# A helical minibinder against an Enterobacterales acyl-CoA dehydrogenase

An exposed methionine lies on the strands that form this site, with valines beside it and arginines around the edges. The target is an acyl-CoA dehydrogenase from Enterobacterales, possibly a single domain of it, and the binder is an 89-residue minibinder. Every structure and outcome here comes from computation, and no affinity has been measured.

Target sequence: MKKIVLTLLLASSFTMAHAGEYVKRNGALSLLTGNGTAEFSINASHGNASGVCNMEGIAESVGAGTGQRNRWAFSDSSSACVAVISELKDGSVNVMTRSCENYCGVSAAGSMDGRYKKK

Starting binder: DAFVEKYERKYKEFTTSPDFISRYLKIKSFLKENIRIAETNPSVSLERLKQVYINYLIVKQDMIAKAEILDEKLAAAGGGGGLKKKFLD

The predicted pose of the binder on its target:
Amino acid sequence: MKKIVLTLLLASSFTMAHAGEYVKRNGALSLLTGNGTAEFSINASHGNASGVCNMEGIAESVGAGTGQRNRWAFSDSSSACVAVISELKDGSVNVMTRSCENYCGVSAAGSMDGRYKKK
Amino acid sequence: DAFVEKYERKYKEFTTSPDFISRYLKIKSFLKENIRIAETNPSVSLERLKQVYINYLIVKQDMIAKAEILDEKLAAAGGGGGLKKKFLD
Repeated sequence: MKKIVLTLLLASSFTMAHAGEYVKRNGALSLLTGNGTAEFSINASHGNASGVCNMEGIAESVGAGTGQRNRWAFSDSSSACVAVISELKDGSVNVMTRSCENYCGVSAAGSMDGRYKKK
Repeated sequence: DAFVEKYERKYKEFTTSPDFISRYLKIKSFLKENIRIAETNPSVSLERLKQVYINYLIVKQDMIAKAEILDEKLAAAGGGGGLKKKFLD
């Protein structure tokens, strides 16, 4: 006699997309997260230069580390530019980039990196 | 190195992994060498190079996060920090 196990697939009551605005000295970050991705927009400068960085993209979820709620990695489709974006347990967001100078004015390179706090 | 010995001694009571600084620095050095090889080898694809970069950034972030926690614990016990600054360099 076969028992039919009715597995109740309770779909989550909802799929949540989370939006946030974050700032640091001379920088702003927008995130829209959900479904294993983070859509981001970064505008940053060094504050005393005419150049700015502007970068937008979709980062894919990677494993969160110590002290992190979430982490995503961005891989540019046409260059060696990468970014790692991590949400910390205090709600702030850390950004590290490598080889992303093409998104920046000459004097602004490196200005996207750092810790952004929720607005 | 004198920095490593000093800081592992300072943090000994606050971690279950008393050699973590020397291990992190060895891993960081290994990943930096992987980057150098990937950047200079014409057979390495752009996608592989980007993965090497992402792995390096992930390890760096993880060690900075751990350094922050340990610096906070040391400060609460009345000591001075500085591990996060070392790992950012």

The binder's third helix lies across target Val82, Val84 and Met96, while salt bridges join binder Glu39 to target Arg98 and binder Asp62 to target Arg71. All changes are made in the binder, and each design is compared with the working design, the best so far.

## The loop from target Asp76 to Ala80

With glutamine in place of Lys50, phenylalanine in place of Ile58 and glutamate in place of Asp62, the design ranks far worse. Lys50 had hydrogen-bonded to target Ser75 and the Asp76 backbone, Ile58 had packed against target Val62, Arg71 and Val84, and Asp62 had paired with Arg71. No reliable binding mode emerges, so the new contacts are unknown.

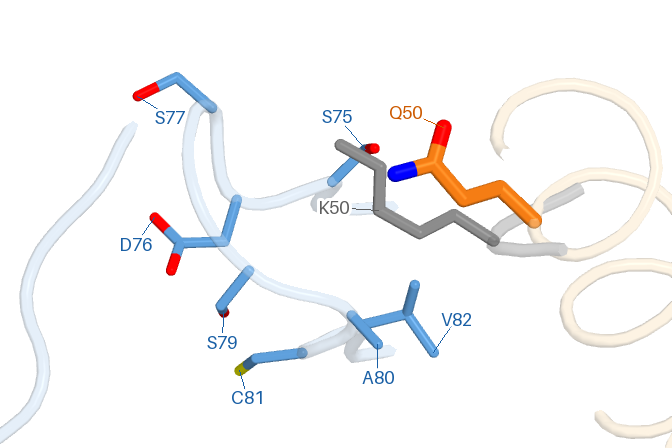
Glutamine in place of Lys50 near target Ser75, Asp76 and Val82, overlaid on the earlier pose, with the old side chain gray, the new one orange and target residues blue. Throughout, dashed lines are the polar contacts of just the one model drawn; the description keeps to bonds found in a majority of the models.

Glutamate in place of Lys50, threonine in place of Ile64 and proline in place of Glu68 give a large predicted loss. The binder docks differently, with Glu50 hydrogen-bonding to target Ser86 and Asn94, and positions 64 and 68 lose their faint contacts. An acid may be unwelcome near target Asp76, and proline may distort the helix.

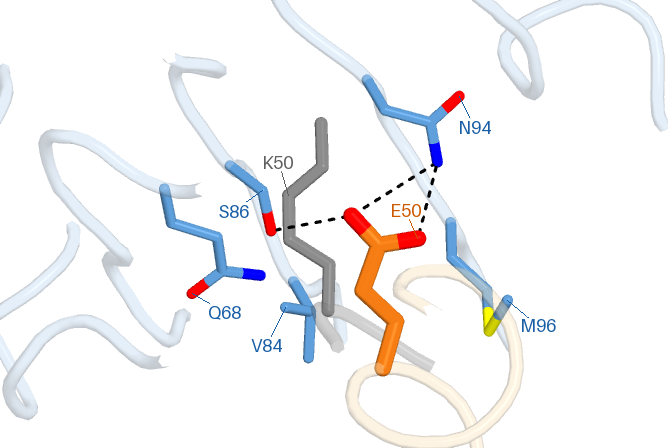
Glutamate in place of Lys50 near target Ser86, Asn94 and Met96, with the old binder overlaid on the new pose.

Lysine in place of Glu33, arginine in place of Leu49 and glutamine in place of Lys50 are predicted to strengthen binding greatly. Gln50 hydrogen-bonds to the backbone of target Asp76 and Ser79, Arg49 rests on target Ala80, which leucine only grazed, and Lys33 makes no lasting contact. Elsewhere, binder Tyr11 gains a hydrogen bond to target Arg71. A closer fit to the loop may help, though no change can be credited alone. All three enter the working design.

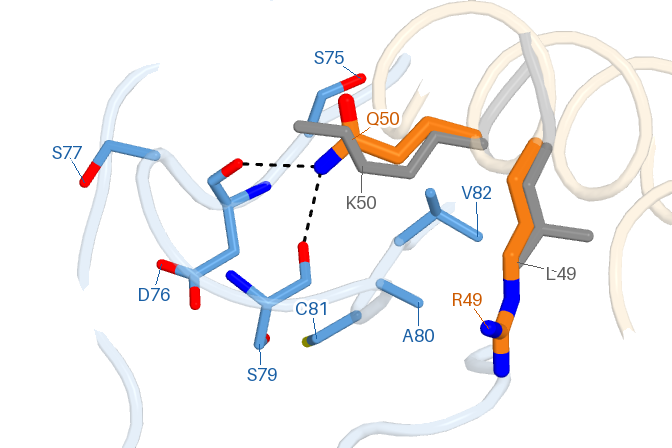
Glutamine in place of Lys50 and arginine in place of Leu49, near target Asp76, Ser79 and Ala80.

## Target Arg98 and its surroundings

A large predicted loss follows aspartate in place of Glu39, aspartate in place of Arg49 and leucine in place of Gln61. The original residues paired with target Arg98, lay against Ala80 and hydrogen-bonded to Gln68, Arg71 and Ser86, respectively. Shorter acids and a nonpolar leucine may fail to replace them, but the placement is too uncertain to tell.

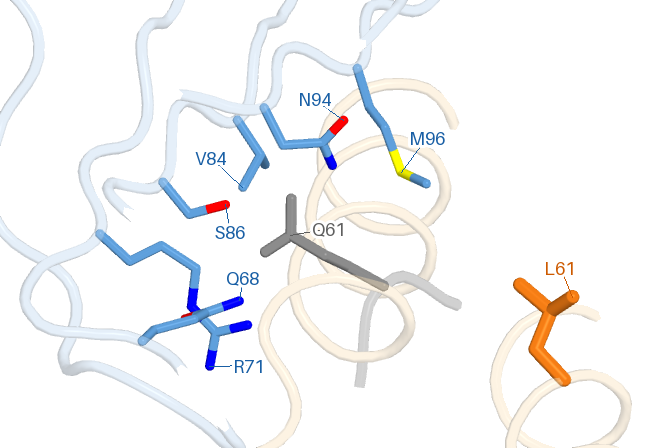
Leucine in place of Gln61 near target Gln68, Arg71 and Ser86, overlaid on the earlier pose.

The design with leucine in place of each of Glu39, Gln50 and Tyr53 ranks much worse. Leu50 and Leu53 still cover target Val82, but the salt bridge to Arg98 and the hydrogen bonds to the loop backbone disappear. Nonpolar contact apparently does not make up for these polar interactions.

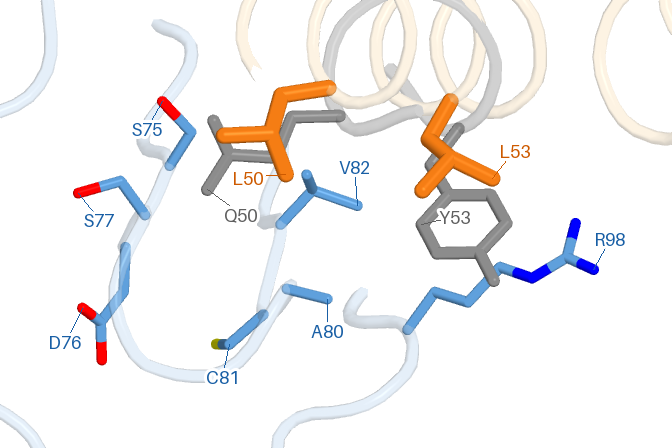
Leucine in place of Gln50 and Tyr53, near target Asp76, Val82 and Arg98.

Tryptophan in place of Ile35 and serine in place of Leu46 are predicted to weaken binding sharply. Trp35 still meets target Arg98, whereas Ser46 gives up leucine's packing on target Ser79 and Ala80, probably because it is too short. Binder Tyr11 also loses its bond to target Arg71.

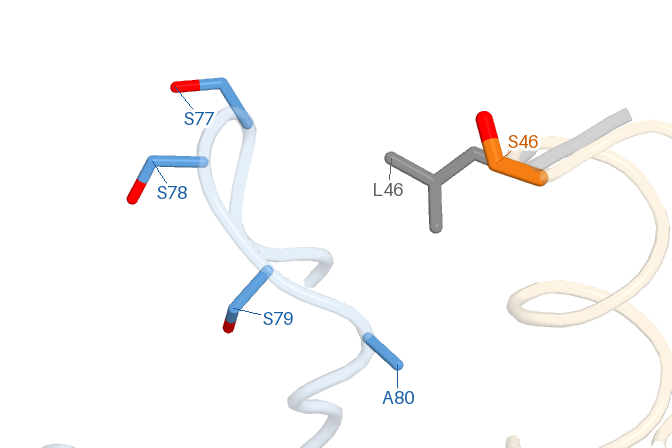
Serine in place of Leu46, near target Ser79 and Ala80.

With glutamine in place of Glu39, threonine in place of Arg49 and arginine in place of Tyr53, the design ranks worse. Arg53 finds hydrogen bonds to target Ser99 and the Ala80 backbone but leaves Arg98. Gln39 and Thr49 lose contact, as does binder Leu46. Removing an acid and adding a positive charge plausibly suits target Arg98 poorly.

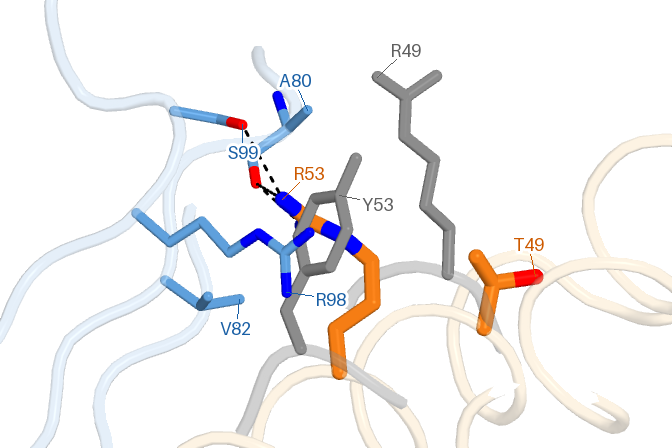
Arginine in place of Tyr53 and threonine in place of Arg49, near target Ala80, Arg98 and Ser99.

## The central strands and their margins

Valine in place of Leu57 and glutamate in place of Lys66 bring a large predicted loss. Val57 keeps target Val84 and Met96 but no longer reaches Thr97, and position 66 loses a marginal contact with target Thr66. The bond from binder Tyr11 to target Arg71 also goes. Valine may be too short for this central spot.

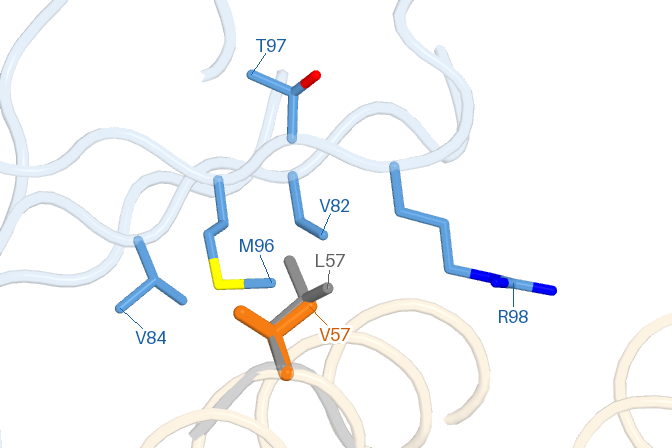
Valine in place of Leu57, near target Val84, Met96 and Thr97.

Phenylalanine in place of Tyr11 and isoleucine in place of Leu57 rank far worse. Phe11 lacks the hydroxyl that could bond to target Arg71, and Ile57, like valine, misses target Thr97. Branching next to the backbone may fit less well than leucine's shape, although neither replacement is tested alone.

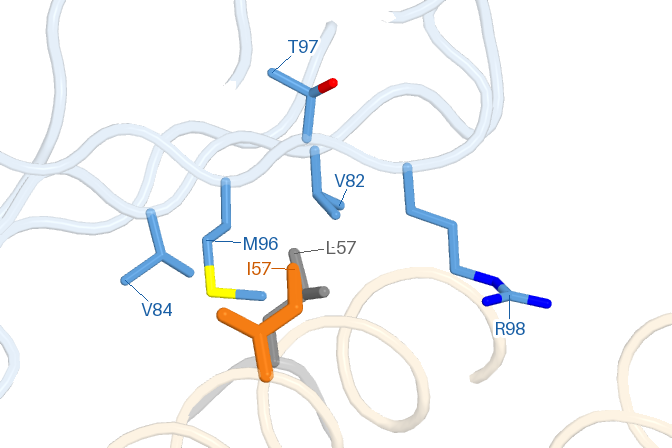
Isoleucine in place of Leu57, near target Val84, Met96 and Thr97.

Lysine in place of Gln50 and phenylalanine in place of Met63 leave the ranking essentially unchanged. Lys50 preserves the hydrogen bonds to the backbone of target Asp76 and Ser79 and bonds to Ser75, while binder Arg49 slips off target Ala80. Position 63 stays clear of the target. Either long hydrogen-bond donor seems workable at position 50, and the working design keeps glutamine and methionine.

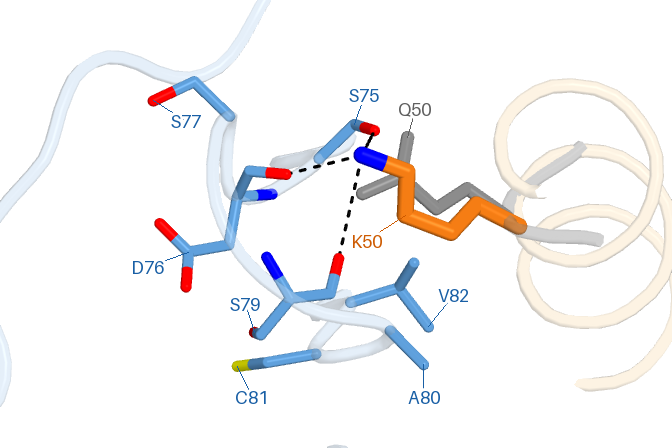
Lysine in place of Gln50, near target Ser75, Asp76 and Ser79.

## The edge around target Gln68 and Arg71

Aspartate in place of Ala65 and leucine in place of Ala67 yield a predicted gain. Alanine at position 65 had rested on target Thr66, whereas Asp65 hydrogen-bonds to target Gln68, as binder Asp62 now does too. Binder Gln61 leaves target Ser86 and packs against Asn94. The acids suit the amide of Gln68, though Leu67, without steady target contact, could contribute through helix packing. Both changes join the working design.

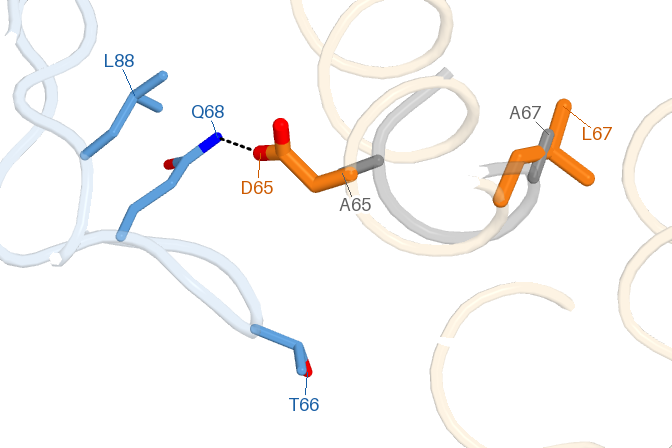
Aspartate in place of Ala65 and leucine in place of Ala67, near target Thr66, Gln68 and Leu88.

Glycine in place of Tyr11 and leucine in place of Gln61 are predicted to weaken binding markedly. Leu61 packs against target Val84, Asn94 and Met96 but cannot keep glutamine's hydrogen bond to Asn94. Target Arg71 loses both binder Tyr11 and Asp62, and a new salt bridge from binder Glu8 does not appear to compensate.

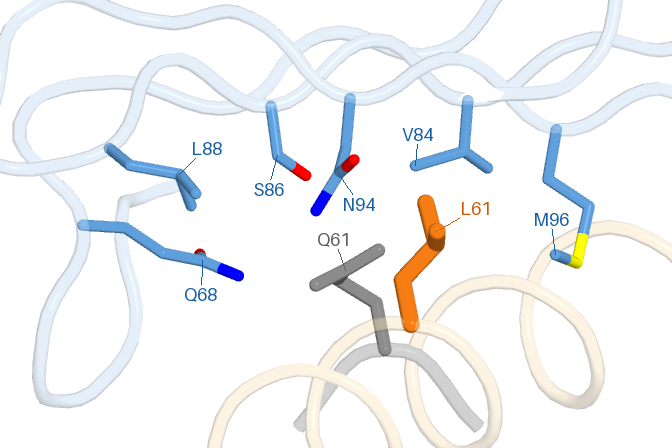
Leucine in place of Gln61, near target Val84, Asn94 and Met96.

## The flanks of the binder's third helix

A design carrying tryptophan in place of Leu46, tyrosine in place of Ile58 and leucine in place of Lys60 ranks far worse. Trp46 spreads across target Ser77 to Ala80, Tyr58 adds contacts with target Val62 and Ala73, and Leu60 stays on target Met96. Binder Tyr11, Arg49 and Ile54 each lose a contact, suggesting that the larger rings displace their neighbors.

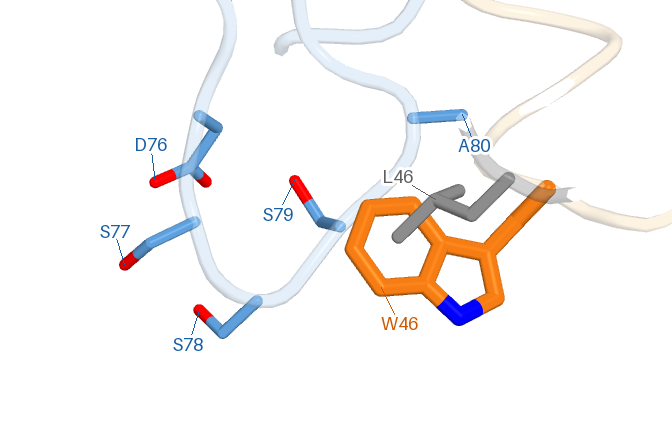
Tryptophan in place of Leu46, near target Ser77, Ser78, Ser79 and Ala80.

On their own, tyrosine in place of Ile58 and leucine in place of Lys60 also give a large predicted loss, so the tryptophan is not needed for such a drop. Tyr58 reaches target Val62 and Leu60 retains Met96, but binder Tyr11 and Asp62 both release target Arg71, and Asp62 leaves Gln68. The ring may crowd this polar cluster.

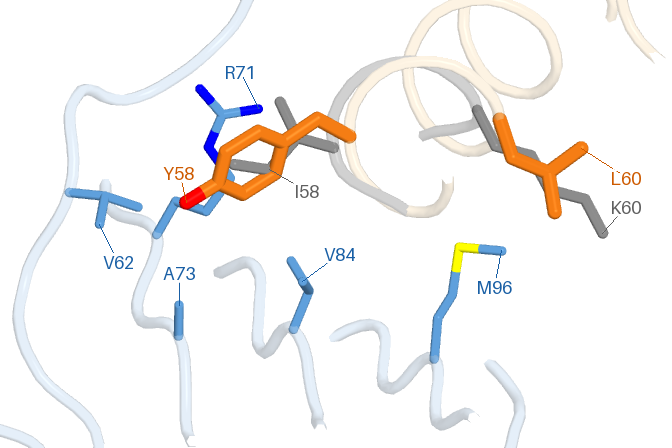
Tyrosine in place of Ile58 and leucine in place of Lys60, near target Val62, Arg71 and Met96.

Glutamine in place of Ile35 and tyrosine in place of Leu46 rank much worse. Gln35 adds a hydrogen bond to target Arg98, and Tyr46 trades leucine's packing for contact with target Ser77 and bonds to the Asp76 and Ser79 backbone. The new bonds may come at the cost of fit, since binder Tyr11 loses target Arg71.

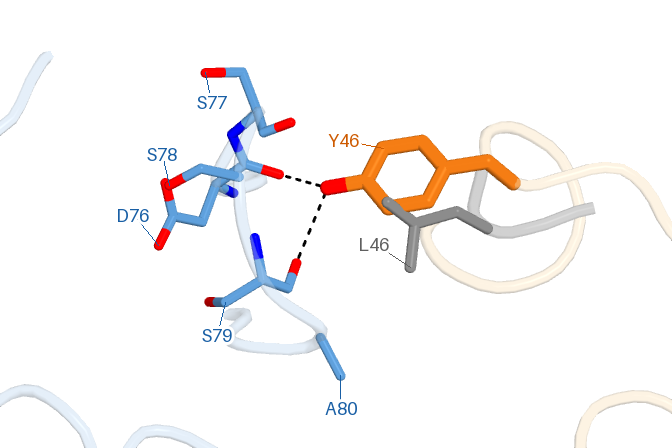
Tyrosine in place of Leu46, near target Asp76, Ser77 and Ser79.

Predicted binding weakens substantially with alanine in place of Ile35 and asparagine in place of Ile58. Ala35 only brushes target Arg98. Position 58 gains a backbone hydrogen bond with target Arg71 but abandons Val84, and binder Tyr11 again loses its bond. Both changes remove nonpolar surface, a likely source of the loss.

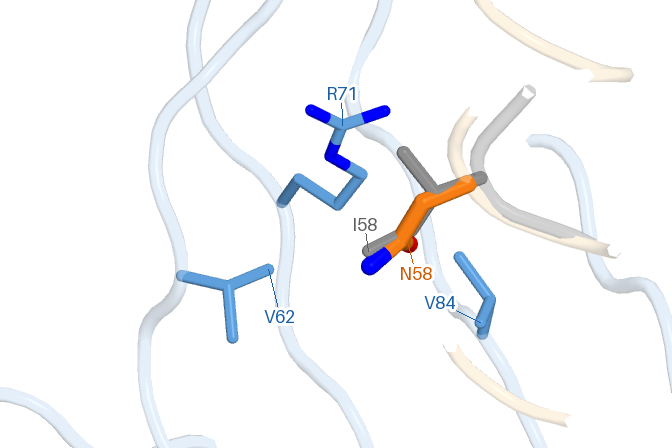
Asparagine in place of Ile58, near target Val62, Arg71 and Val84.

Lysine in place of Gln50 and leucine in place of Lys86 produce a large predicted loss. Lys50 bonds to the loop as it did in the design that ranked level, and binder position 86 has no lasting contact before or after. Contacts made by binder Tyr11, Arg49 and Gln61 drop away, but the changed residues' own contacts do not explain the result.

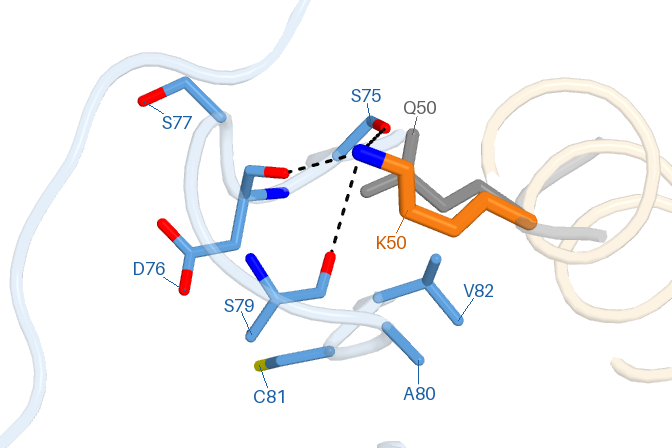
Lysine in place of Gln50, near target Ser75, Asp76 and Ser79.

With glutamate in place of Lys60 and aspartate in place of Glu68, the design ranks far worse. Glu60 still lies against target Met96, but Asp68 loses the salt bridge that glutamate makes to target Arg115. The shorter acid probably cannot reach, and the charge reversal at position 60 may also matter.

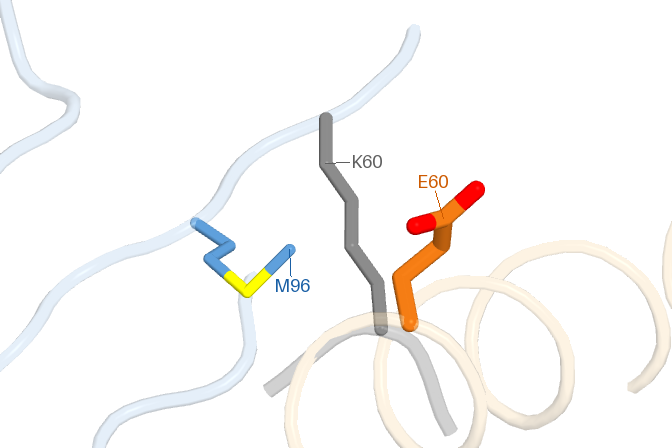
Glutamate in place of Lys60, near target Met96.

## The interface as a whole

The best design carries Lys33, Arg49, Gln50, Asp65 and Leu67. It ranks far better than the start, and its interface is predicted with confidence.

Final binder: DAFVEKYERKYKEFTTSPDFISRYLKIKSFLKKNIRIAETNPSVSLERRQQVYINYLIVKQDMIDKLEILDEKLAAAGGGGGLKKKFLD

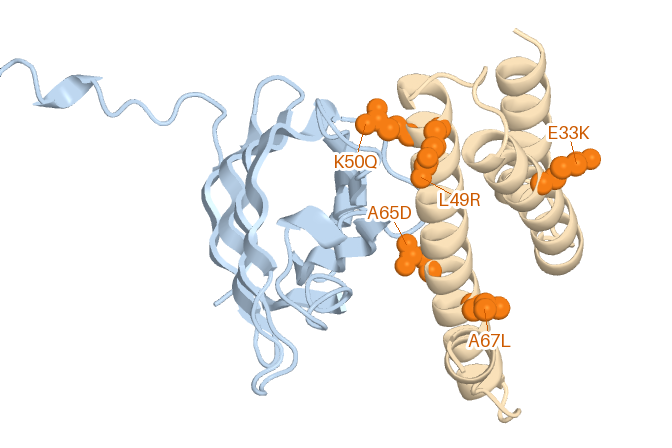
The final complex, with the target pale blue, the binder pale orange and side chains that differ from the start as orange spheres.

The predictions favor a nonpolar center with closely fitted polar edges, although grouped changes leave individual preferences uncertain. Binder Tyr53, Ile54, Leu57 and Ile58 cover target Val82, Val84 and Met96, flanked by Ile35 on target Arg98 and Leu46 on target Ala80. Binder position 50 suits glutamine, or possibly lysine, donating hydrogen bonds to the loop backbone.

At the edges, the favored pattern pairs binder Glu39, Asp62 and Glu68 with target Arg98, Arg71 and Arg115, respectively. Binder Tyr11 also bonds to Arg71, Gln61 to target Asn94, and Asp65 to target Gln68. The predictions argue against shortening the glutamates, replacing these polar partners with nonpolar residues, branching position 57 near its backbone, and putting aromatic rings or small polar side chains at positions 46 and 58.